User: The target is a GGDEF domain-containing protein: MRFEHDGLHDQLTRLAAPPNYYEILRREIALTKRNPTELTAIRIILKSNLPLYEATLISFADLITNSFRYEDAKARLGEYEFGILIRGDLELAEQLSSRLVSRWTIDGTPESTISYSSAKYSEGESAIGFINRLDDQVLTQSDF

The starting minibinder is: MKKPILQQVLDSFREEGPDNFEEWLRREEERKEAELESGEISRDDYIRYMNYVPFVLMVAKAAQ

The predicted pose of the binder on its target:
């Protein structure tokens, strides 16, 4: 499974590439210092015991695009890893993630499952500290 | 369990990176490619690690 990008967009899925995502993250954090807005990051892992087809990854990325708002950042951060940034709280993040899981259960492949976690940005936290904290979160697995 | 991959990148940068960002980047690329080829790390871990490298550099450059 190929993971290649041009620094802006992932070639396979057309979601944001990691450098673009992290630039957006830093901009969003800076904006929270000027305005009282909430910022929540979501980490999504598409797990499988078998290699997933490129068509499956494209379908999953399309579902991500259609499951989050236009203004939400949506990125492919690894071969099977995706990152989302929303202006909202943990409750909204959970609602959106749960909906994604429900849609993938219907439209996706039986060999794949979704795991996800969320972290709300804390005032004064560094961008690296924020993402490191997100990566330490226990993933919620979609059990069927 | 294992140290998070972003923390691994950050620790490497703090130890080896502040003196020369470009040299650190080059060394990380070489080291992680070798670890991937030898099987010491999985392809998923390699991709995740290498995607965190520019993030750490971006933050470090902004702090100068």

Advisor: All structures and outcomes here are computed predictions rather than measurements.

User: The first mutant has asparagine in place of Ile47, phenylalanine for Tyr52, alanine for Met58 and methionine for Val59. The originals touch target residues including Phe3, Asp135, Tyr22 and Ile128, respectively. Is this harmful or helpful to the complex?

Advisor: Harmful, by prediction, so the start remains the running best. No reliable pose emerges. Losing Tyr52's hydrogen bond to target Asp135 or Met58's packing may matter, but no swap is isolated.

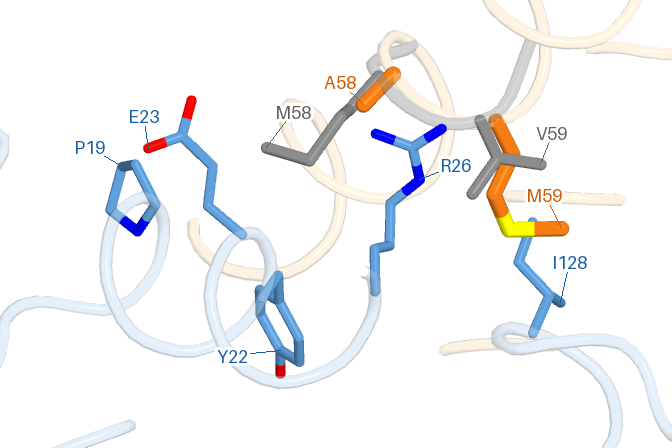
Alanine for Met58 and methionine for Val59, overlaid on the earlier pose near target Tyr22, Arg26 and Ile128, with old side chains gray, new ones orange and target residues blue. In every panel, a dashed line is a polar contact in that particular model; the text counts only contacts that most of the models share.

User: Binder Phe55 rests against target Tyr22, Leu25, Ala127, Ile128 and Ile131, while Ala62 grazes target Arg26. Predict how affinity shifts with valine in place of Phe55 and tyrosine in place of Ala62.

Advisor: Downward; predicted affinity drops, and the binder's placement is uncertain. Valine may be too small for that hydrophobic patch, though the bulky tyrosine could also contribute.

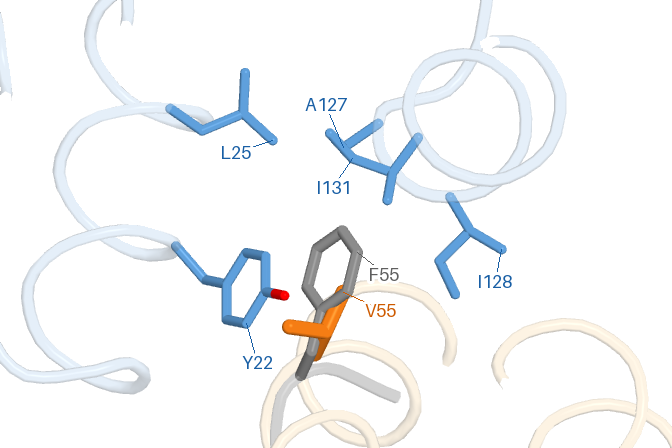
Valine for Phe55, overlaid on the earlier pose among target Tyr22, Leu25, Ile128 and Ile131.

User: Binder Pro54, in the third helix, has no lasting target contact. Which direction does binding move with histidine in its place?

Advisor: Sharply upward in the prediction, making this the running best. Histidine makes no lasting contact either, so contacts don't explain it. Proline lacks a backbone hydrogen-bond donor, and removing it may steady the main binding helix.

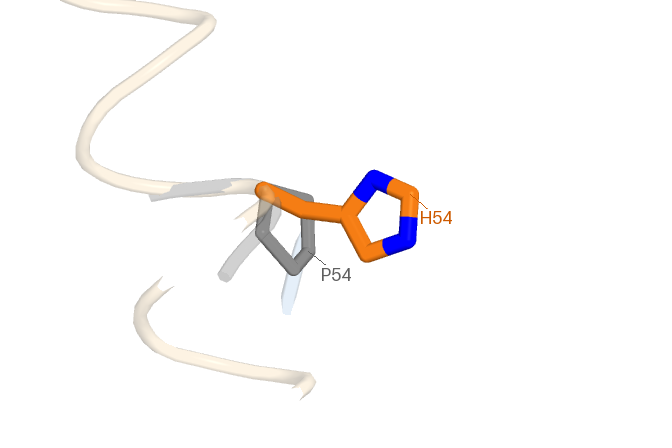
Histidine for Pro54, with no target residue close enough to draw.

User: Take glutamate in place of Leu10, glutamine for Ile47, histidine for Asn51 and tyrosine for Phe55. Leu10 and Phe55 meet target Ile128, Ile47 meets target Phe3, and Asn51 hydrogen-bonds to the target's Leu77 backbone. Is binding diminished?

Advisor: Yes, predicted binding is greatly diminished, with no dependable pose. Adding polar groups against hydrophobic surface is a plausible cause, though the swaps can't be separated.

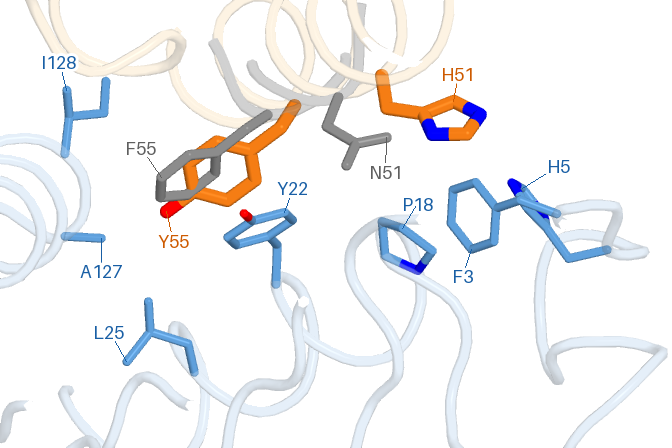
Tyrosine for Phe55 and histidine for Asn51, near target Phe3, Pro18, Tyr22 and Ile128.

User: Binder Leu6 lies against target Ile128, Ile131 and Asn132. Is alanine in its place harmful or helpful?

Advisor: Very harmful, as modelled. Alanine keeps only the Asn132 contact. Binder Phe55 gains target Arg26, but that apparently can't offset the lost packing against both isoleucines.

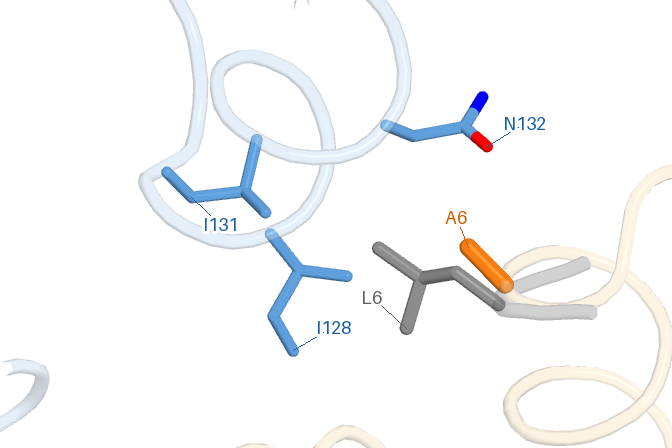
Alanine for Leu6, beside target Ile128, Ile131 and Asn132.

User: Binder Pro4 skims target Asn132 and Asp136, while Tyr52, Val59 and Ala62 meet target Asp135, Ile128 and Arg26, respectively. Predict the affinity shift with alanine in place of Pro4, glutamate for Val59, and valine for both Tyr52 and Ala62.

Advisor: Steeply downward in predicted affinity, without a trustworthy pose. Possible causes include losing Tyr52's ring and hydroxyl, and placing a charge against target Ile128.

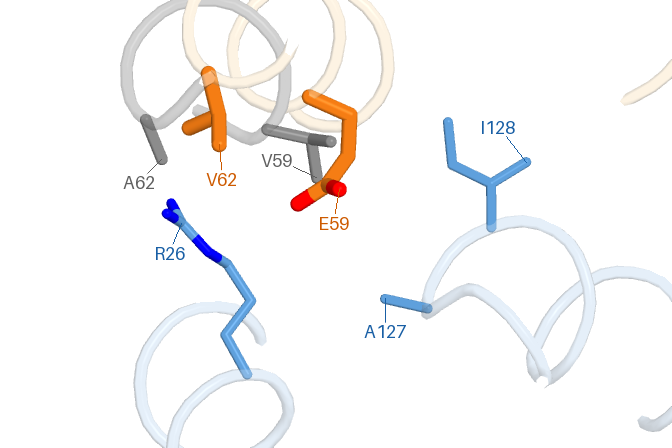
Glutamate for Val59 and valine for Ala62, near target Arg26, Ala127 and Ile128.

User: Which direction does binding move with alanine in place of Leu6 and leucine in place of Val59? Both originals touch target Ile128.

Advisor: Upward, by prediction, and both swaps enter the running best. Ala6 only brushes the target, but Leu59 spans target Arg26 and Ile128, and binder Pro4 and Gln7 gain contacts with target Asn132. Since Ala6 alone hurts, the leucine earns the credit, probably through its longer reach.

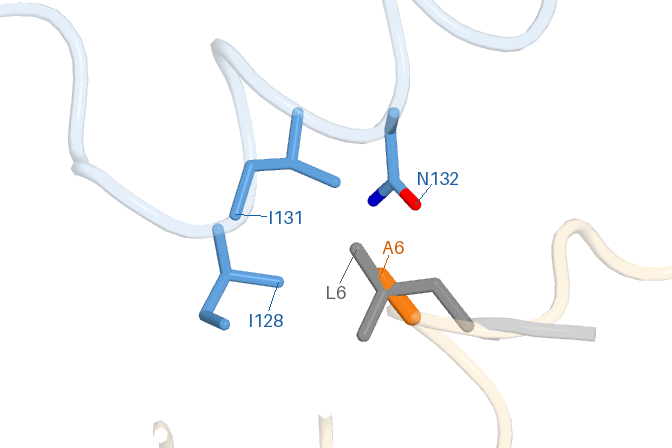
Alanine for Leu6, facing target Ile128, Ile131 and Asn132.

User: Binder Ala6 now skims target Ile128, Ile131 and Asn132. Is binding diminished with methionine in its place?

Advisor: Yes, modelled binding is diminished. Methionine packs against those residues, but binder Pro4 loses its contact with target Asn132, and Gln7 its hydrogen bonds to it. With Leu59 present, bulk here may displace the first helix.

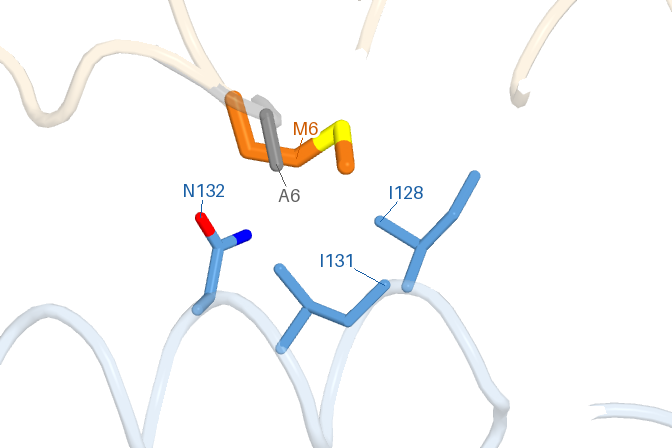
Methionine for Ala6, beside target Ile128, Ile131 and Asn132.

User: Binder Met58 touches target Tyr22 and Glu23. Is isoleucine in its place harmful or helpful?

Advisor: Helpful in the prediction, and it joins the running best. Isoleucine keeps those contacts and adds target Pro19 and Arg26, while binder Leu59 gains target Ala127. A branched, less flexible hydrophobic side chain seems to fit this target helix better.

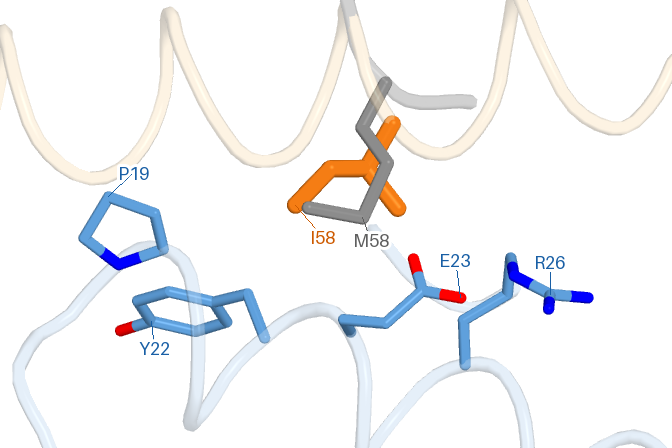
Isoleucine for Met58, against target Pro19, Tyr22, Glu23 and Arg26.

User: Binder Arg43 lies against target Glu79 and forms a salt bridge with it. Predict the affinity shift with valine in its place.

Advisor: Downward; expected affinity drops greatly. Valine hardly reaches Glu79, and binder Pro4 and Tyr52 lose some packing. The missing charge pair is the likely cause.

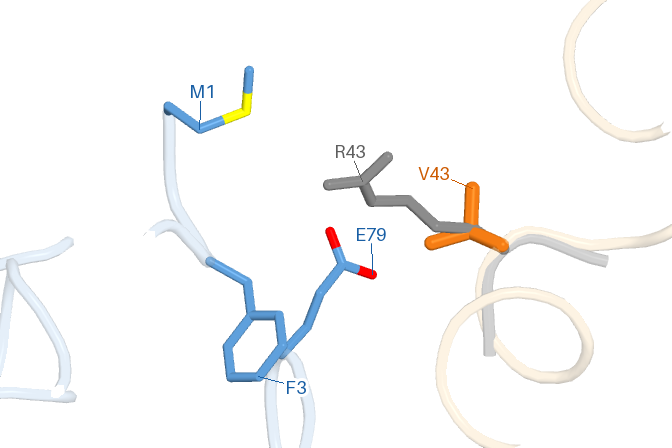
Valine for binder Arg43, near target Met1, Phe3 and Glu79.

User: Which direction does binding move with lysine in place of Ile58, which contacts target Pro19, Tyr22, Glu23 and Arg26?

Advisor: Far downward, as computed, with no settled pose. Lysine might pair with target Glu23, but it probably sacrifices snug packing and brings positive charge near target Arg26.

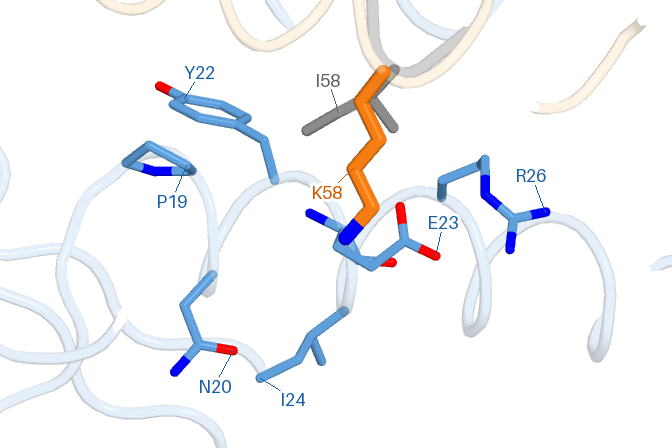
Lysine for Ile58, overlaid on the earlier pose near target Pro19, Tyr22, Glu23 and Arg26.

User: Is binding diminished with glutamate in place of binder Arg43, the salt-bridge partner of target Glu79?

Advisor: Yes, predicted binding falls greatly. Two negative charges now sit close together. Since neutral valine also does badly, losing the attraction probably matters even without repulsion.

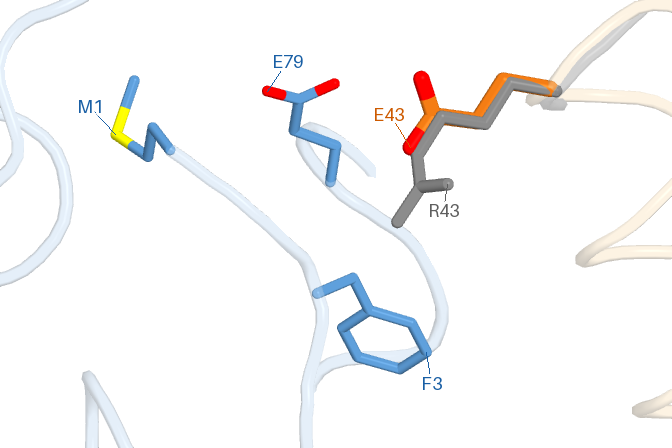
Glutamate for binder Arg43, near target Met1, Phe3 and Glu79.

User: Is a mutant with aspartate in place of Asn20 and glycine in place of His54 harmful or helpful? Neither original consistently touches the target.

Advisor: Harmful, by prediction. The new residues make no consistent contact either, leaving the result unexplained. Glycine may loosen the helix, or aspartate may disturb its loop.

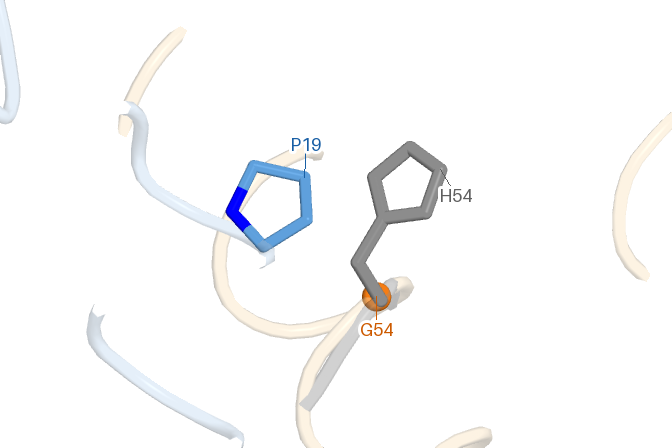
Glycine for His54, near target Pro19.

User: Take leucine in place of Ala6, lysine for Glu29, methionine for Ile58 and isoleucine for Leu59. Ala6 grazes the target, Glu29 lies off the interface, and Ile58 and Leu59 share target Arg26. Predict the affinity shift.

Advisor: Downward; modelled affinity drops. Leu6 gains packing, but Met58 misses target Pro19, Ile59 misses target Ala127, and binder Pro4 leaves target Asn132. Undoing the helpful Ile58 swap plausibly contributes.

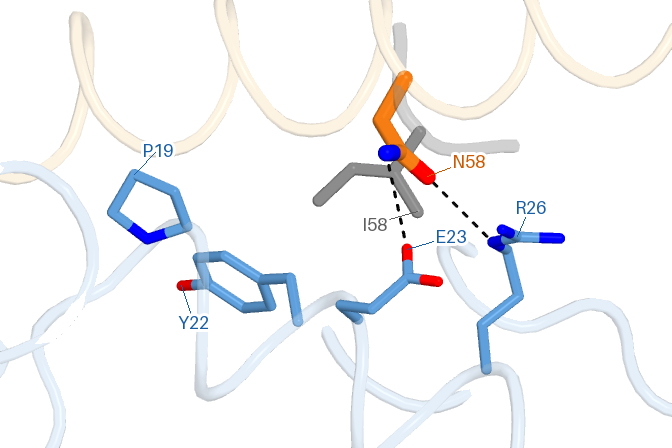
Asparagine for Ile58, near target Pro19, Tyr22, Glu23 and Arg26.

User: Which direction does binding move with only asparagine in place of Ile58, which rests on target Pro19, Tyr22, Glu23 and Arg26?

Advisor: Far downward in the prediction, with no credible pose. This mutant precedes the four-swap one and is compared with the same running best. Asparagine is close to isoleucine in size but polar, so, as with lysine, lost hydrophobic packing is the likely cause.

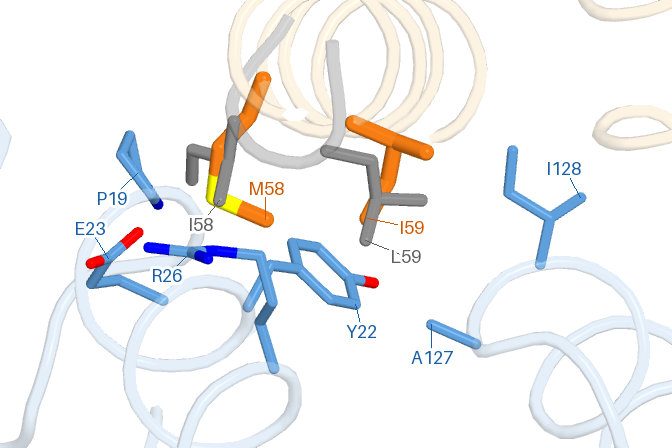
Methionine for Ile58 and isoleucine for Leu59, near target Tyr22, Arg26, Ala127 and Ile128.

User: Binder Glu22 and Ala34, in the second helix, lack stable target contacts. Is binding diminished with alanine in place of Glu22 and arginine in place of Ala34?

Advisor: No, predicted binding is about the same, and the running best stays. Both positions remain off the interface, which probably explains the tolerance.

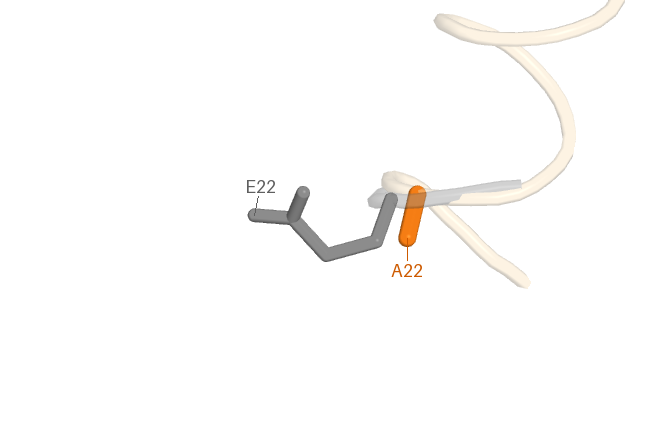
Alanine for binder Glu22, with no target residue close enough to draw.

User: Binder Arg43 pairs with target Glu79, and binder Arg48 with target Glu81 and Asp135, near the target's own Arg43. Is aspartate in place of binder Arg43, with histidine for Arg48, harmful or helpful?

Advisor: Very harmful, as computed. Asp43 loses touch with the target, while His48 trades salt bridges for packing and a hydrogen bond with Glu81. This acidic patch appears to favor positive partners, though histidine's share is unclear.

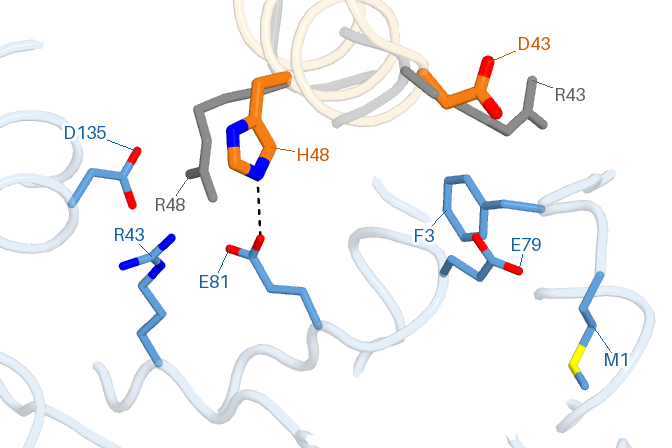
Histidine for Arg48 and aspartate for binder Arg43, near target Arg43, Glu79, Glu81 and Asp135.

User: Predict the affinity shift with alanine in place of both Val9 and Glu37, glycine for His54 and isoleucine for Leu57. None of the originals holds a target contact.

Advisor: Upward; predicted affinity rises, giving a new running best. The new residues hold no contacts either, though binder Ala6 gains target Ile131 and Ile58 loses target Pro19. The helices may settle differently, but contacts don't explain the gain, and no single swap can be credited.

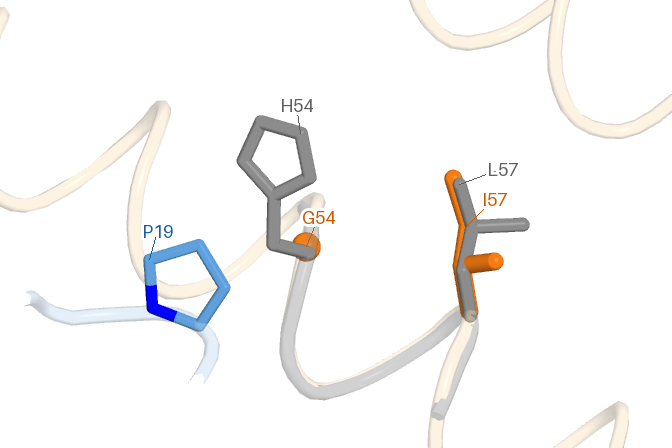
Glycine for His54 and isoleucine for Leu57, near target Pro19.

User: Which direction does binding move with alanine in place of Leu10, glutamate for Ile47, arginine for Tyr52 and isoleucine for Phe55? Together, the originals cover target residues including Phe3, Tyr22, Ile128 and Ile131.

Advisor: Steeply downward, by prediction, and the binder can't be placed reliably. Removing both aromatic rings and adding charges probably dismantles the hydrophobic interface.

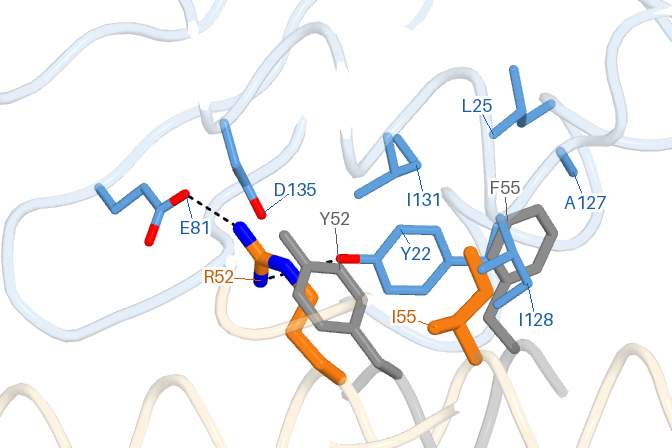
Isoleucine for Phe55 and arginine for Tyr52, near target Tyr22, Ile128, Ile131 and Asp135.

User: Which design is best overall?

Advisor: The running best, predicted to be far better than the start, carries Ala6, Ala9, Ala37, Gly54, Ile57, Ile58 and Leu59: MKKPIAQQALDSFREEGPDNFEEWLRREEERKEAELASGEISRDDYIRYMNYVGFVIILAKAAQ

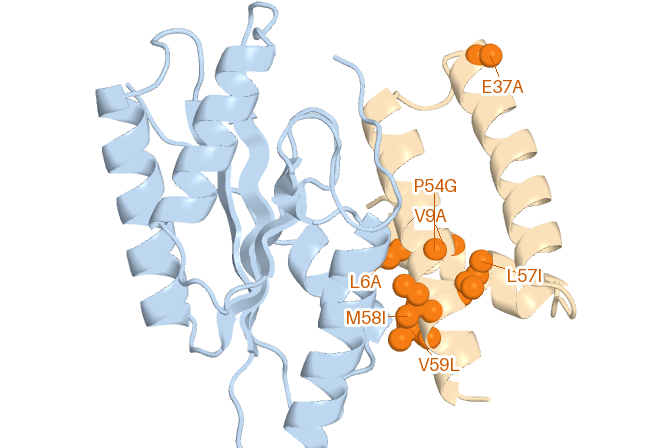
The final complex, with the target pale blue, the binder pale orange and side chains that differ from the start as orange spheres.

User: What does this target want from a binder?

Advisor: The predictions favor a hydrophobic helix face against target Tyr22, Leu25, Ile128 and Ile131 and their neighbors. Binder Tyr52 and Phe55 supply aromatic rings, with Tyr52 also hydrogen-bonding to target Asp135, although neither is swapped alone. Clearer evidence supports isoleucine at 58, leucine at 59, and arginine at 43 to pair with target Glu79.

Around this core, binder Leu10 and Ile47 cover target Ile128 and Phe3, Gln7 and Asn51 hydrogen-bond to target Asn132 and the Leu77 backbone, and Arg48 pairs with target Asp135. Position 6 depends on context: leucine beats alanine alongside Val59, but alanine beats methionine alongside Leu59.

The predictions disfavor proline at binder position 54, polar or charged side chains on the hydrophobic face, especially at 58, and losing the positive charge opposite target Glu79.